User: The target is an esterase, with this sequence: MQVVQKFLWNDRFVTVAMPVGYDEQNPKPFKTVIVQDGDYIFNKLIEDKPRNIMYVGIEPVDRNREYTPWEEKVDQAHYAGNANQYLDMLEFELIPFLKEHYHIFDEAEYLAIGGGSFGALVSLYALLTRPHLFGSYILMSASMWYPNFLDFIKNSKSIEYPRHIYWYVVSKTG

The starting minibinder is: MKKSLAEIFEELAEIEKKEEEFEAKDEFKDFQKFLKLLSKDPKLPKDGYVYVKDKDGYYVYKYKF

Folding the sequences together gives this model.
């Protein structure tokens, strides 16, 4: 039986699905996956989540602000570029909260981040700007079209950490 | 010969640049597959890996830092 909790935290919903057999008194090490657009993705995941990981889904307050690395205007859309503040919240507020209340293991080999589209973009931005934090990345159709993002990658320092990066490429043919 | 992460991401972005709209329906099956890969307790290796899923299957880049 999988234990699932959903609660309001820092003005957004967070969904936590525990590892199967989670024992607060003597927990075995487990990986934690922090997923952007978490409630939406969780509804697709629930029936087939691996038994030995913790899922942590986090809903954005404002996706166009929190998941974008810098301010951009594209056609009629405005992206405020608050990803640095959002990732600071994950690193300095969410992860400590999860360690205190859910006893997660917070070394990089136990932490993963992921999402789709802008959720993948902000997850990739975490690799590029704080590469020590997460050991694993699940990047689903990352919004690589984001203005100047490829130039940012080219000008970034080399990542000197071995990391597991899972990348889904959507094909337009067919 | 190993590529840098930047080179790998540029190749992946070129494949994706024709993408006009995110379609979520079947993508979550591949998300579940990546969670299953993650759930296998591999230690962090000495080198980094990019595991890619596209329409043709799964393949792996090994990057150098």
């Amino acid at each position: 039986m999988q234990v699932v909790q959903k609660f309001l935290w820092n003005d957004r919903f967070v969904t936590v699905a525990m590892p199967v057999g989670y024992d607060e008194q003597n927990p075995k090490p487990f990986k934690t996956v922090i997923v952007q657009d978490g409630d939406y993705i969780f509804n697709k995941l629930i029936e087939d989540k691996p038994r030995n990981i913790m899922y942590v889904g986090i809903e954005p307050v404002d996706r166009n602000r929190e998941y974008t690395p810098w301010e951009e205007k594209v056609d009629q859309a405005h992206y405020a570029g608050n990803a640095n503040q959002y990732l600071d919240m994950l690193e300095f507020e969410l992860i400590p909260f999860l360690k205190e209340h859910y006893h997660i293991f917070d070394e990089a080999e136990y932490l993963a981040i992921g999402g789709g589209s802008f959720g993948a973009l902000v997850s990739l931005y975490a690799l590029l700007t704080r590469p020590h934090l997460f050991g694993s990345y699940i990047l689903m159709s990352a919004s690589m079209w984001y203005p100047n993002f490829l130039d940012f990658i080219k000008n970034s320092k080399s990542i000197e950490y071995p990391r597991h990066i899972y990348w889904y490429v959507v094909s337009k043919t067919g | 010969m190993k590529k840098s992460l930047a080179e790998i991401f540029e190749e992946l972005a070129e494949i994706e640049k024709k993408e006009e709209e995110f379609e979520a329906k079947d993508e979550f099956k591949d998300f579940q597959k990546f969670l299953k890969l993650l759930s296998k307790d591999p230690k962090l290796p000495k080198d980094g890996y990019v595991y890619v899923k596209d329409k043709d299957g799964y393949y792996v880049y090994k990057y150098k830092f």

Advisor: The structures and binding effects here are computed rather than measured, and they may be mistaken.

User: Would F22I/V52I make the binder better?

Advisor: Probably not; it looks far worse than the starting design, which remains the baseline. Binder Phe22 sits in a loop against target Ser117 and Ser141, while binder Val52, on the first strand, grazes target Trp167 and Val169. The variant has no reliable predicted placement, and neither mutation can be blamed alone.

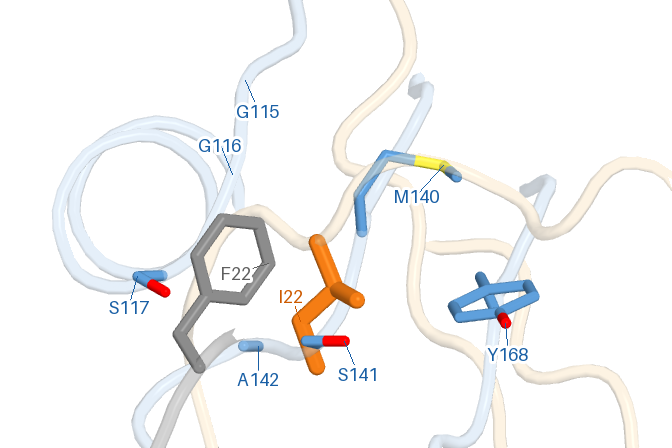
F22I overlaid on the earlier pose, with the old side chain gray, the new one orange, and target residues including Ser117 and Ser141 blue. Only one of the repeated predictions is pictured each time, with dashes for its possible hydrogen bonds; some don't hold up in repeat predictions, and the text doesn't count them.

User: Is predicted binding diminished in the K43V/F65Y variant?

Advisor: No; it is predicted to be enhanced, and this becomes the baseline. Binder Lys43 only brushes target His164, whereas valine rests against target Glu109 and Tyr110. In another binder loop, Tyr65 keeps phenylalanine's contacts with target Glu160 and Pro162 and adds Tyr161. The added packing at either position could explain the gain.

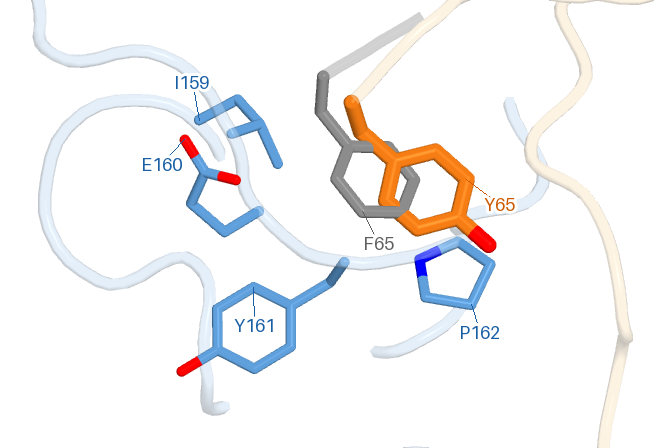
F65Y beside target Glu160, Tyr161 and Pro162.

User: Describe how F9L/P42E is expected to bind compared with the baseline.

Advisor: It is predicted to bind about as well, so the baseline stays. In the binder's first helix, Leu9 retains target Leu124 and Trp167 but loses the ring's contacts with Leu127, Ile153 and Ile165. Binder loop position 42 remains marginal. New contacts, including binder Glu16 with target Ala142, may compensate.

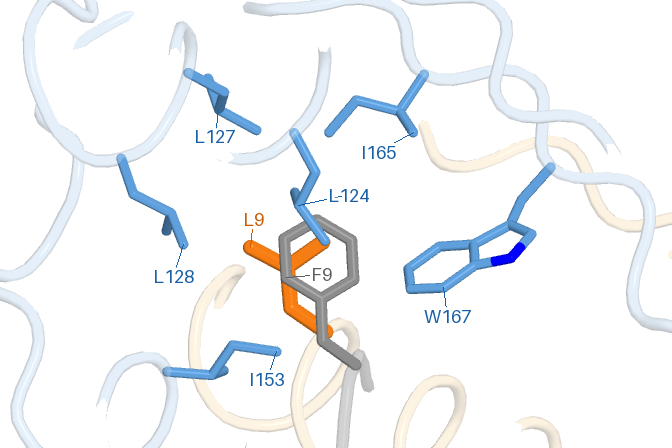
F9L among target Leu124, Leu127, Ile153, Ile165 and Trp167.

User: Is L44R/V52T predicted to bind more tightly than the baseline?

Advisor: No, the prediction is less tightly. Binder loop residue Leu44 lies against target Glu109, which arginine hardly reaches despite its complementary charge. Binder Thr52 gains a hydrogen bond to the backbone of target Trp167, while binder Glu16 loses its bond to that residue. The new bond may simply fail to repay the losses.

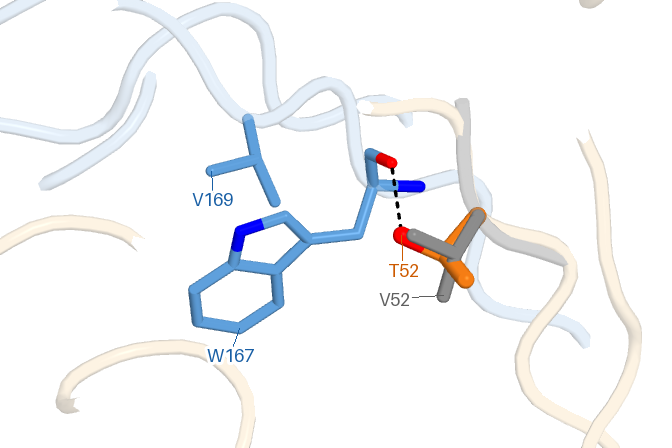
V52T beside target Trp167 and Val169.

User: With Q32K/F34A, is modelled binding tightened or loosened?

Advisor: Loosened, going by the prediction. Both mutations are in the binder's second helix. Its Phe34 spans target Ile138, Met140, Tyr166, Trp167 and Tyr168, of which alanine keeps only Ile138 and Tyr168. Binder Lys32 meets target Asp48 but gives up glutamine's contact with target Leu45 and its hydrogen bond to the Lys44 backbone. Either loss could matter.

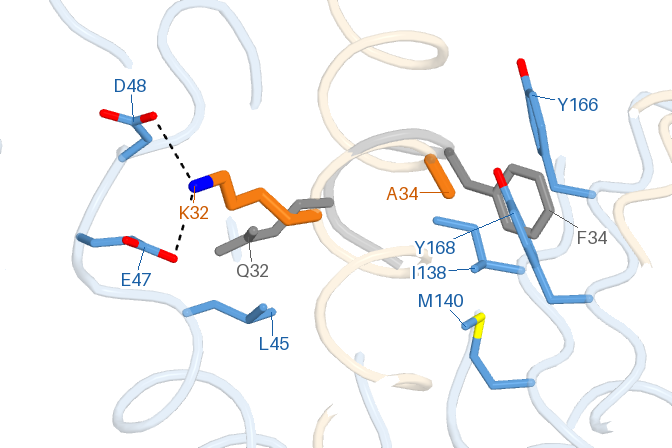
Q32K/F34A with target Leu45, Asp48, Ile138 and Tyr168.

User: For deciding which designs to keep, should L38D be expected to bind worse than the baseline?

Advisor: Yes, it is predicted to bind far worse. Leu38, in the binder's second helix, nestles against target Lys31, Ala112 and Tyr166, and its backbone hydrogen-bonds to Lys31. Aspartate keeps only a glancing contact with Lys31, and binder Phe34 and Leu35 also lose packing. A short, charged side chain probably suits this largely nonpolar site poorly.

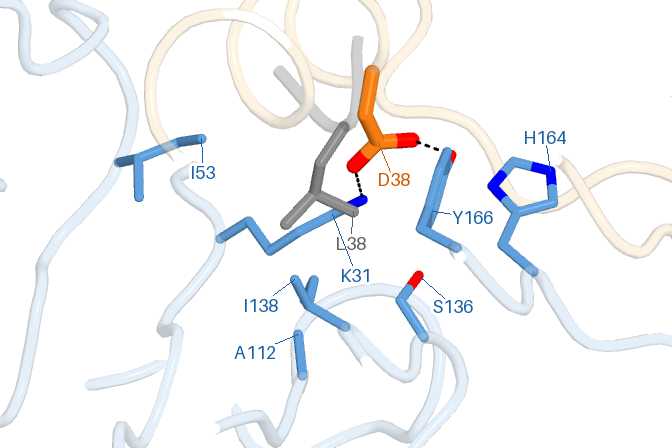
L38D near target Lys31, Ala112 and Tyr166.

User: Would F34L make the binder better?

Advisor: Probably not; the prediction is far worse. Binder Leu34 still reaches target Ile138 and Tyr166 but loses Met140, Trp167 and Tyr168. A new hydrogen bond from binder Asp30 to target Tyr168 does not rescue it. Hydrophobicity alone seems insufficient where a broad aromatic ring fits.

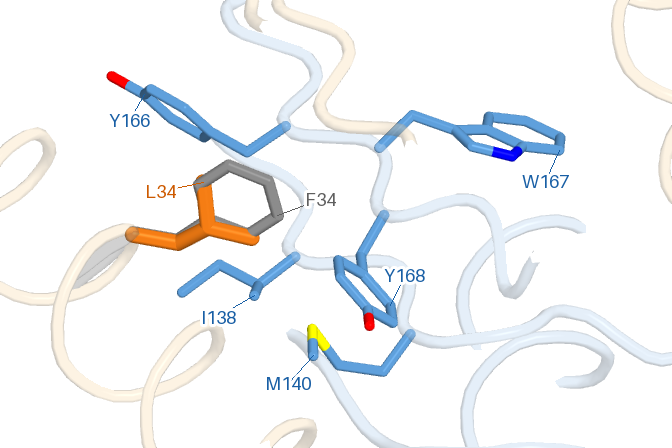
F34L among target Ile138, Met140, Tyr166, Trp167 and Tyr168.

User: Does E21S/E23M diminish predicted binding?

Advisor: No; predicted binding is enhanced, and both mutations join the baseline. Neither of these binder loop glutamates has a steady target contact. Met23 now settles against target Ile41, Gly116 and Met140, while binder Ser21 just skims target Ser117. Methionine's flexible, nonpolar chain plausibly extends the hydrophobic interface, though this trial does not isolate it.

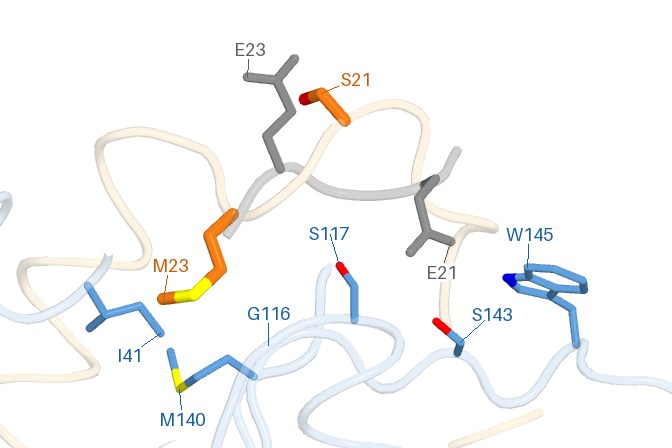
E21S/E23M with target Ile41, Gly116, Ser117 and Met140.

User: How does the expected binding of F31P/K40R compare with the baseline's?

Advisor: It is predicted to be weaker. Phe31, in the binder's second helix, contacts target Val35, Ile41, Leu45, Ile138 and Met140. Proline keeps only Met140 and, lacking a backbone amide hydrogen, may also distort the helix. Binder position 40 has no steady target contact as either lysine or arginine.

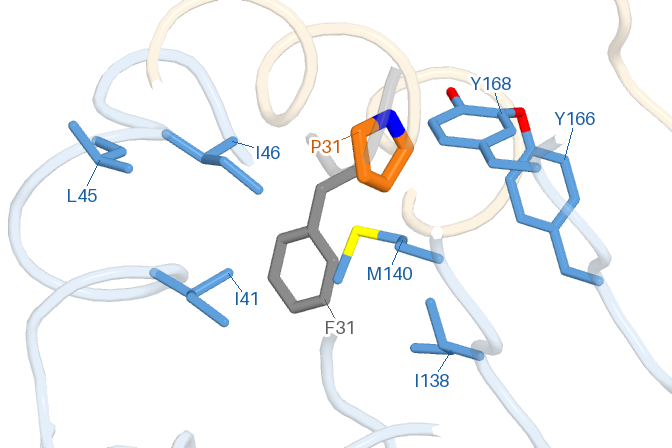
F31P near target Ile41, Leu45, Ile138 and Met140.

User: Is V50F expected to bind more tightly than the baseline?

Advisor: No, far less tightly, according to the prediction. Binder Val50 rests on target Ile165, within a strand that pairs with the target's backbone. A bulky ring might crowd that pairing, but the variant's placement is too uncertain to tell.

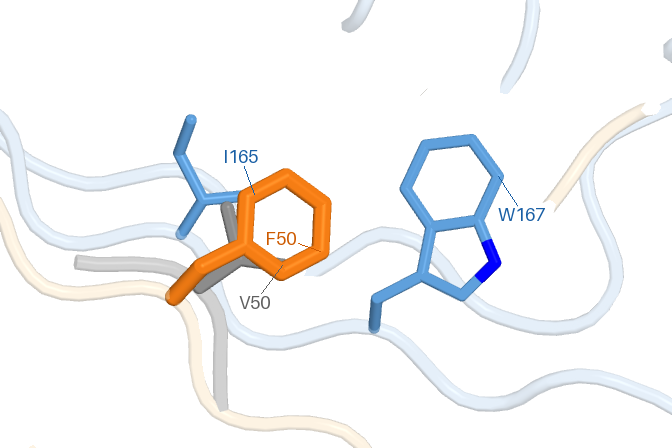
V50F beside target Ile165 and Trp167.

User: Does F34V/L38E tighten or loosen modelled binding?

Advisor: It is predicted to loosen it greatly. The binder gives up both the Phe34 ring, which covers the target patch around Ile138 and Tyr166, and Leu38, which meets target Lys31, Val33 and Ala112. No dependable bound arrangement emerges, but the outcome agrees with the single mutations at both positions.

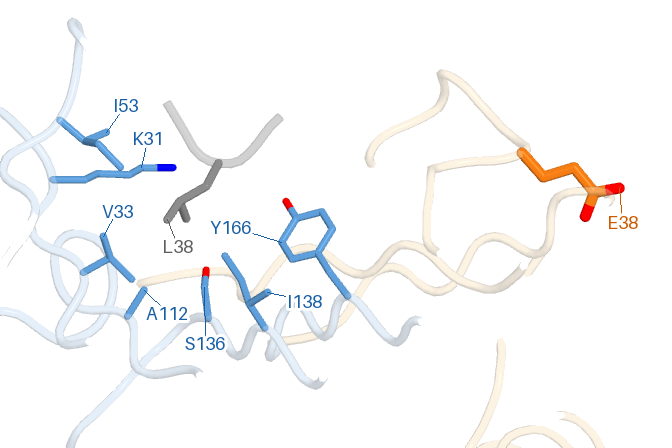
L38E overlaid on the earlier pose, near target Lys31, Val33 and Ala112.

User: In choosing what to keep, should we expect A13V/E19V to bind worse than the baseline?

Advisor: Yes, the predicted binding is far worse. Ala13, in the binder's first helix, fits against target Met144 and Leu150, and binder loop residue Glu19 hydrogen-bonds to target Ser143 and Trp145. Valine might crowd the first site, and its side chain cannot make those bonds at the second. Without a reliable structure, the cause stays open.

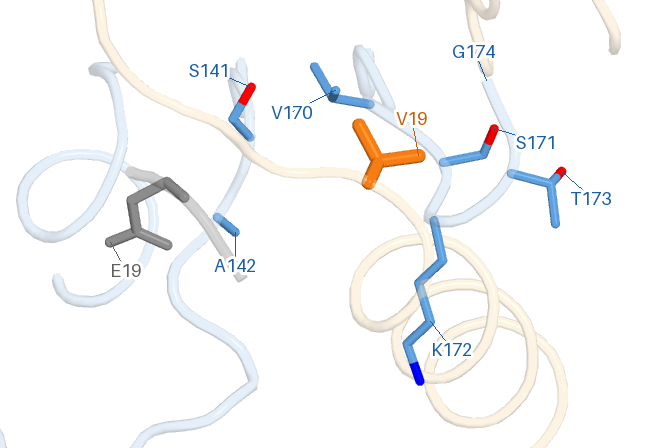
E19V overlaid on the earlier pose, near target Ser141, Val170 and Lys172.

User: Would K18M/L38K improve the binder?

Advisor: Probably not; it is predicted to be far worse. Binder loop residue Lys18 normally leans on target Trp145, and binder Leu38 on target Lys31, Val33 and Ala112. The variant cannot be placed with confidence. Position 38 seems to tolerate neither charge, although K18M may contribute here.

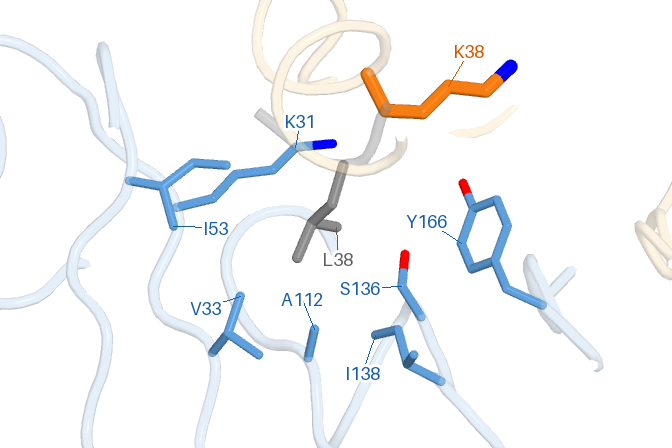
L38K near target Lys31, Val33 and Ala112.

User: Is computed binding diminished with K17R/F34I?

Advisor: Yes, it is predicted to be sharply diminished. Binder loop residue Lys17 pairs its backbone with target Val170 and contacts Lys172, whereas arginine meets target Met144 instead. Binder Ile34, like leucine before it, keeps only target Ile138 and Tyr166. Both the lost backbone bonding and the missing ring could contribute.

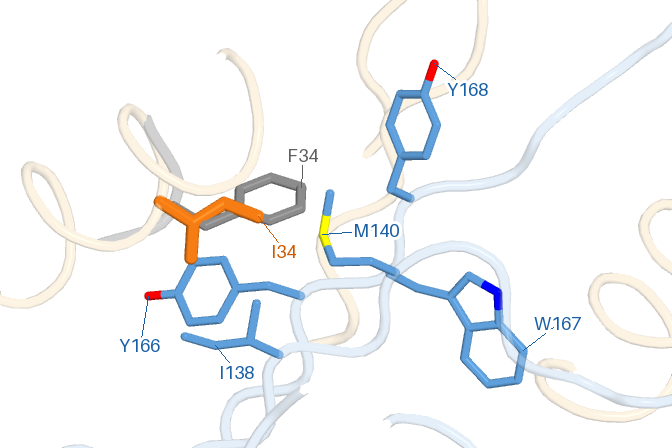
F34I among target Ile138, Met140, Tyr166 and Tyr168.

User: Describe the expected binding of V52L relative to the baseline.

Advisor: It is predicted to bind far more weakly. Binder Leu52 presses on target Trp167 and Val169, which valine only grazes. However, binder Glu14 and Ile15 lose their backbone hydrogen bonds to target Lys172, as does binder Lys17 to target Val170. The longer side chain may gain local packing by displacing this neighboring segment.

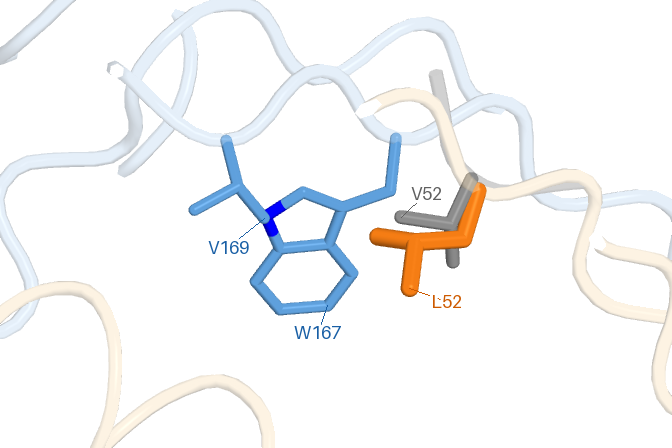
V52L beside target Trp167 and Val169.

User: Does D30K/G48F bind more tightly than the baseline in the predictions?

Advisor: No, it is computed to bind far less tightly. Binder helix position 30 contacts target Tyr168 with either side chain. On the binder's first strand, Gly48 skims target Pro162 and Arg163, whereas phenylalanine reaches target Ile165 and Trp167. Binder Leu5 loses its contact with target Ile165, suggesting that the ring competes for occupied space, though the charge reversal may also matter.

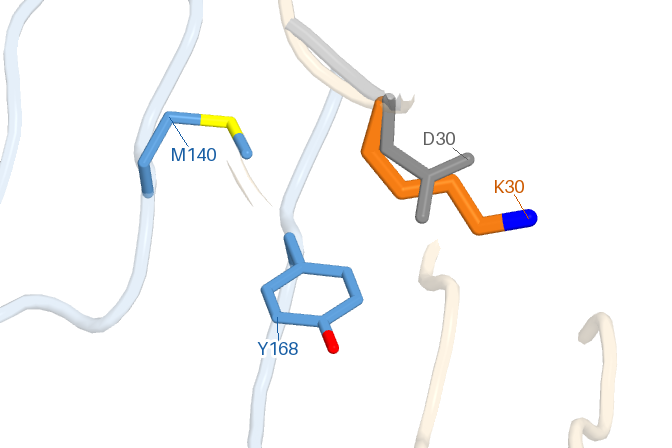
D30K beside target Met140 and Tyr168.

User: With K55N, is predicted binding tightened or loosened?

Advisor: Tightened, by the look of the prediction, and this becomes the baseline. Binder loop residue Lys55 scarcely meets target Tyr168 and Gly174. Asparagine sits against target Ser171 and hydrogen-bonds to both its backbone and side chain. The short amide seems well matched to this polar site, even though binder Glu16 and Glu19 lose hydrogen bonds elsewhere.

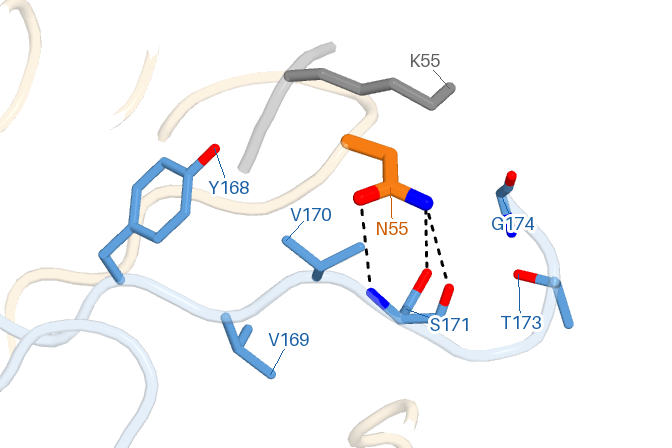
K55N near target Tyr168, Ser171 and Gly174.

User: To judge whether to keep Y63N, should we expect it to bind worse than the baseline?

Advisor: Yes, it is expected to bind far worse. Tyr63, on the binder's second strand, hydrogen-bonds to the backbones of target Tyr161 and Arg163. Asparagine is probably too short to do the same, though there is no trustworthy modelled complex to confirm it.

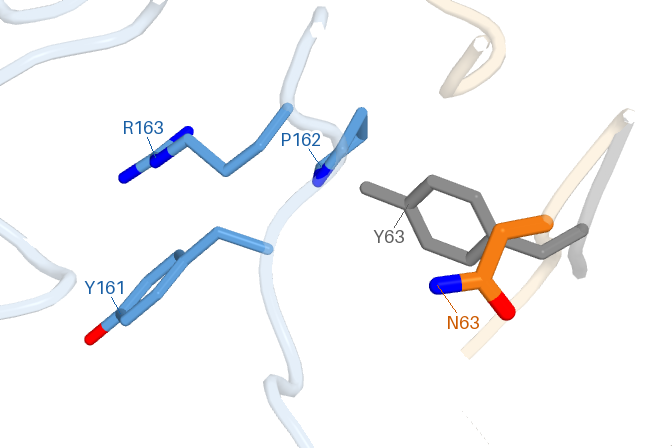
Y63N beside target Tyr161, Pro162 and Arg163.

User: Which design is best overall?

Advisor: The one carrying E21S/E23M/K43V/K55N/F65Y, which is predicted to bind far better than the start, with a confidently modelled interface.

Its sequence is: MKKSLAEIFEELAEIEKKEESFMAKDEFKDFQKFLKLLSKDPVLPKDGYVYVKDNDGYYVYKYKY

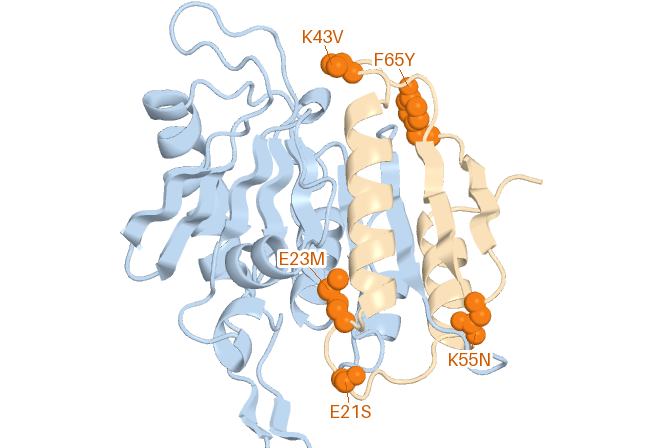
The whole final complex, with the target pale blue, the binder pale orange, and side chains that differ from the start as orange spheres.

User: What does this target want from a binder?

Advisor: The predictions favor broad hydrophobic packing alongside a paired strand. On the binder's second helix, that means aromatic Phe34 and nonpolar Leu38, both supported by single mutations, and probably Phe31. Binder Tyr49, Tyr51 and Lys53 pair with the target backbone from Arg163 to Val169, with compact valines preferred between them at 50 and 52. Binder position 63 appears to need tyrosine's long reach for hydrogen bonding.

In the binder's loops, the predictions favor a short amide at 55, facing target Ser171. Binder Ser21 with Met23, and Val43 with Tyr65, are favored as pairs that add packing.

They disfavor shrinking binder Phe34, putting a charge at 38, enlarging the strand valines, shortening Tyr63 and, less certainly, placing proline at 31. Extra local contact appears to be a poor trade when it costs backbone hydrogen bonds to target Val170 and Lys172.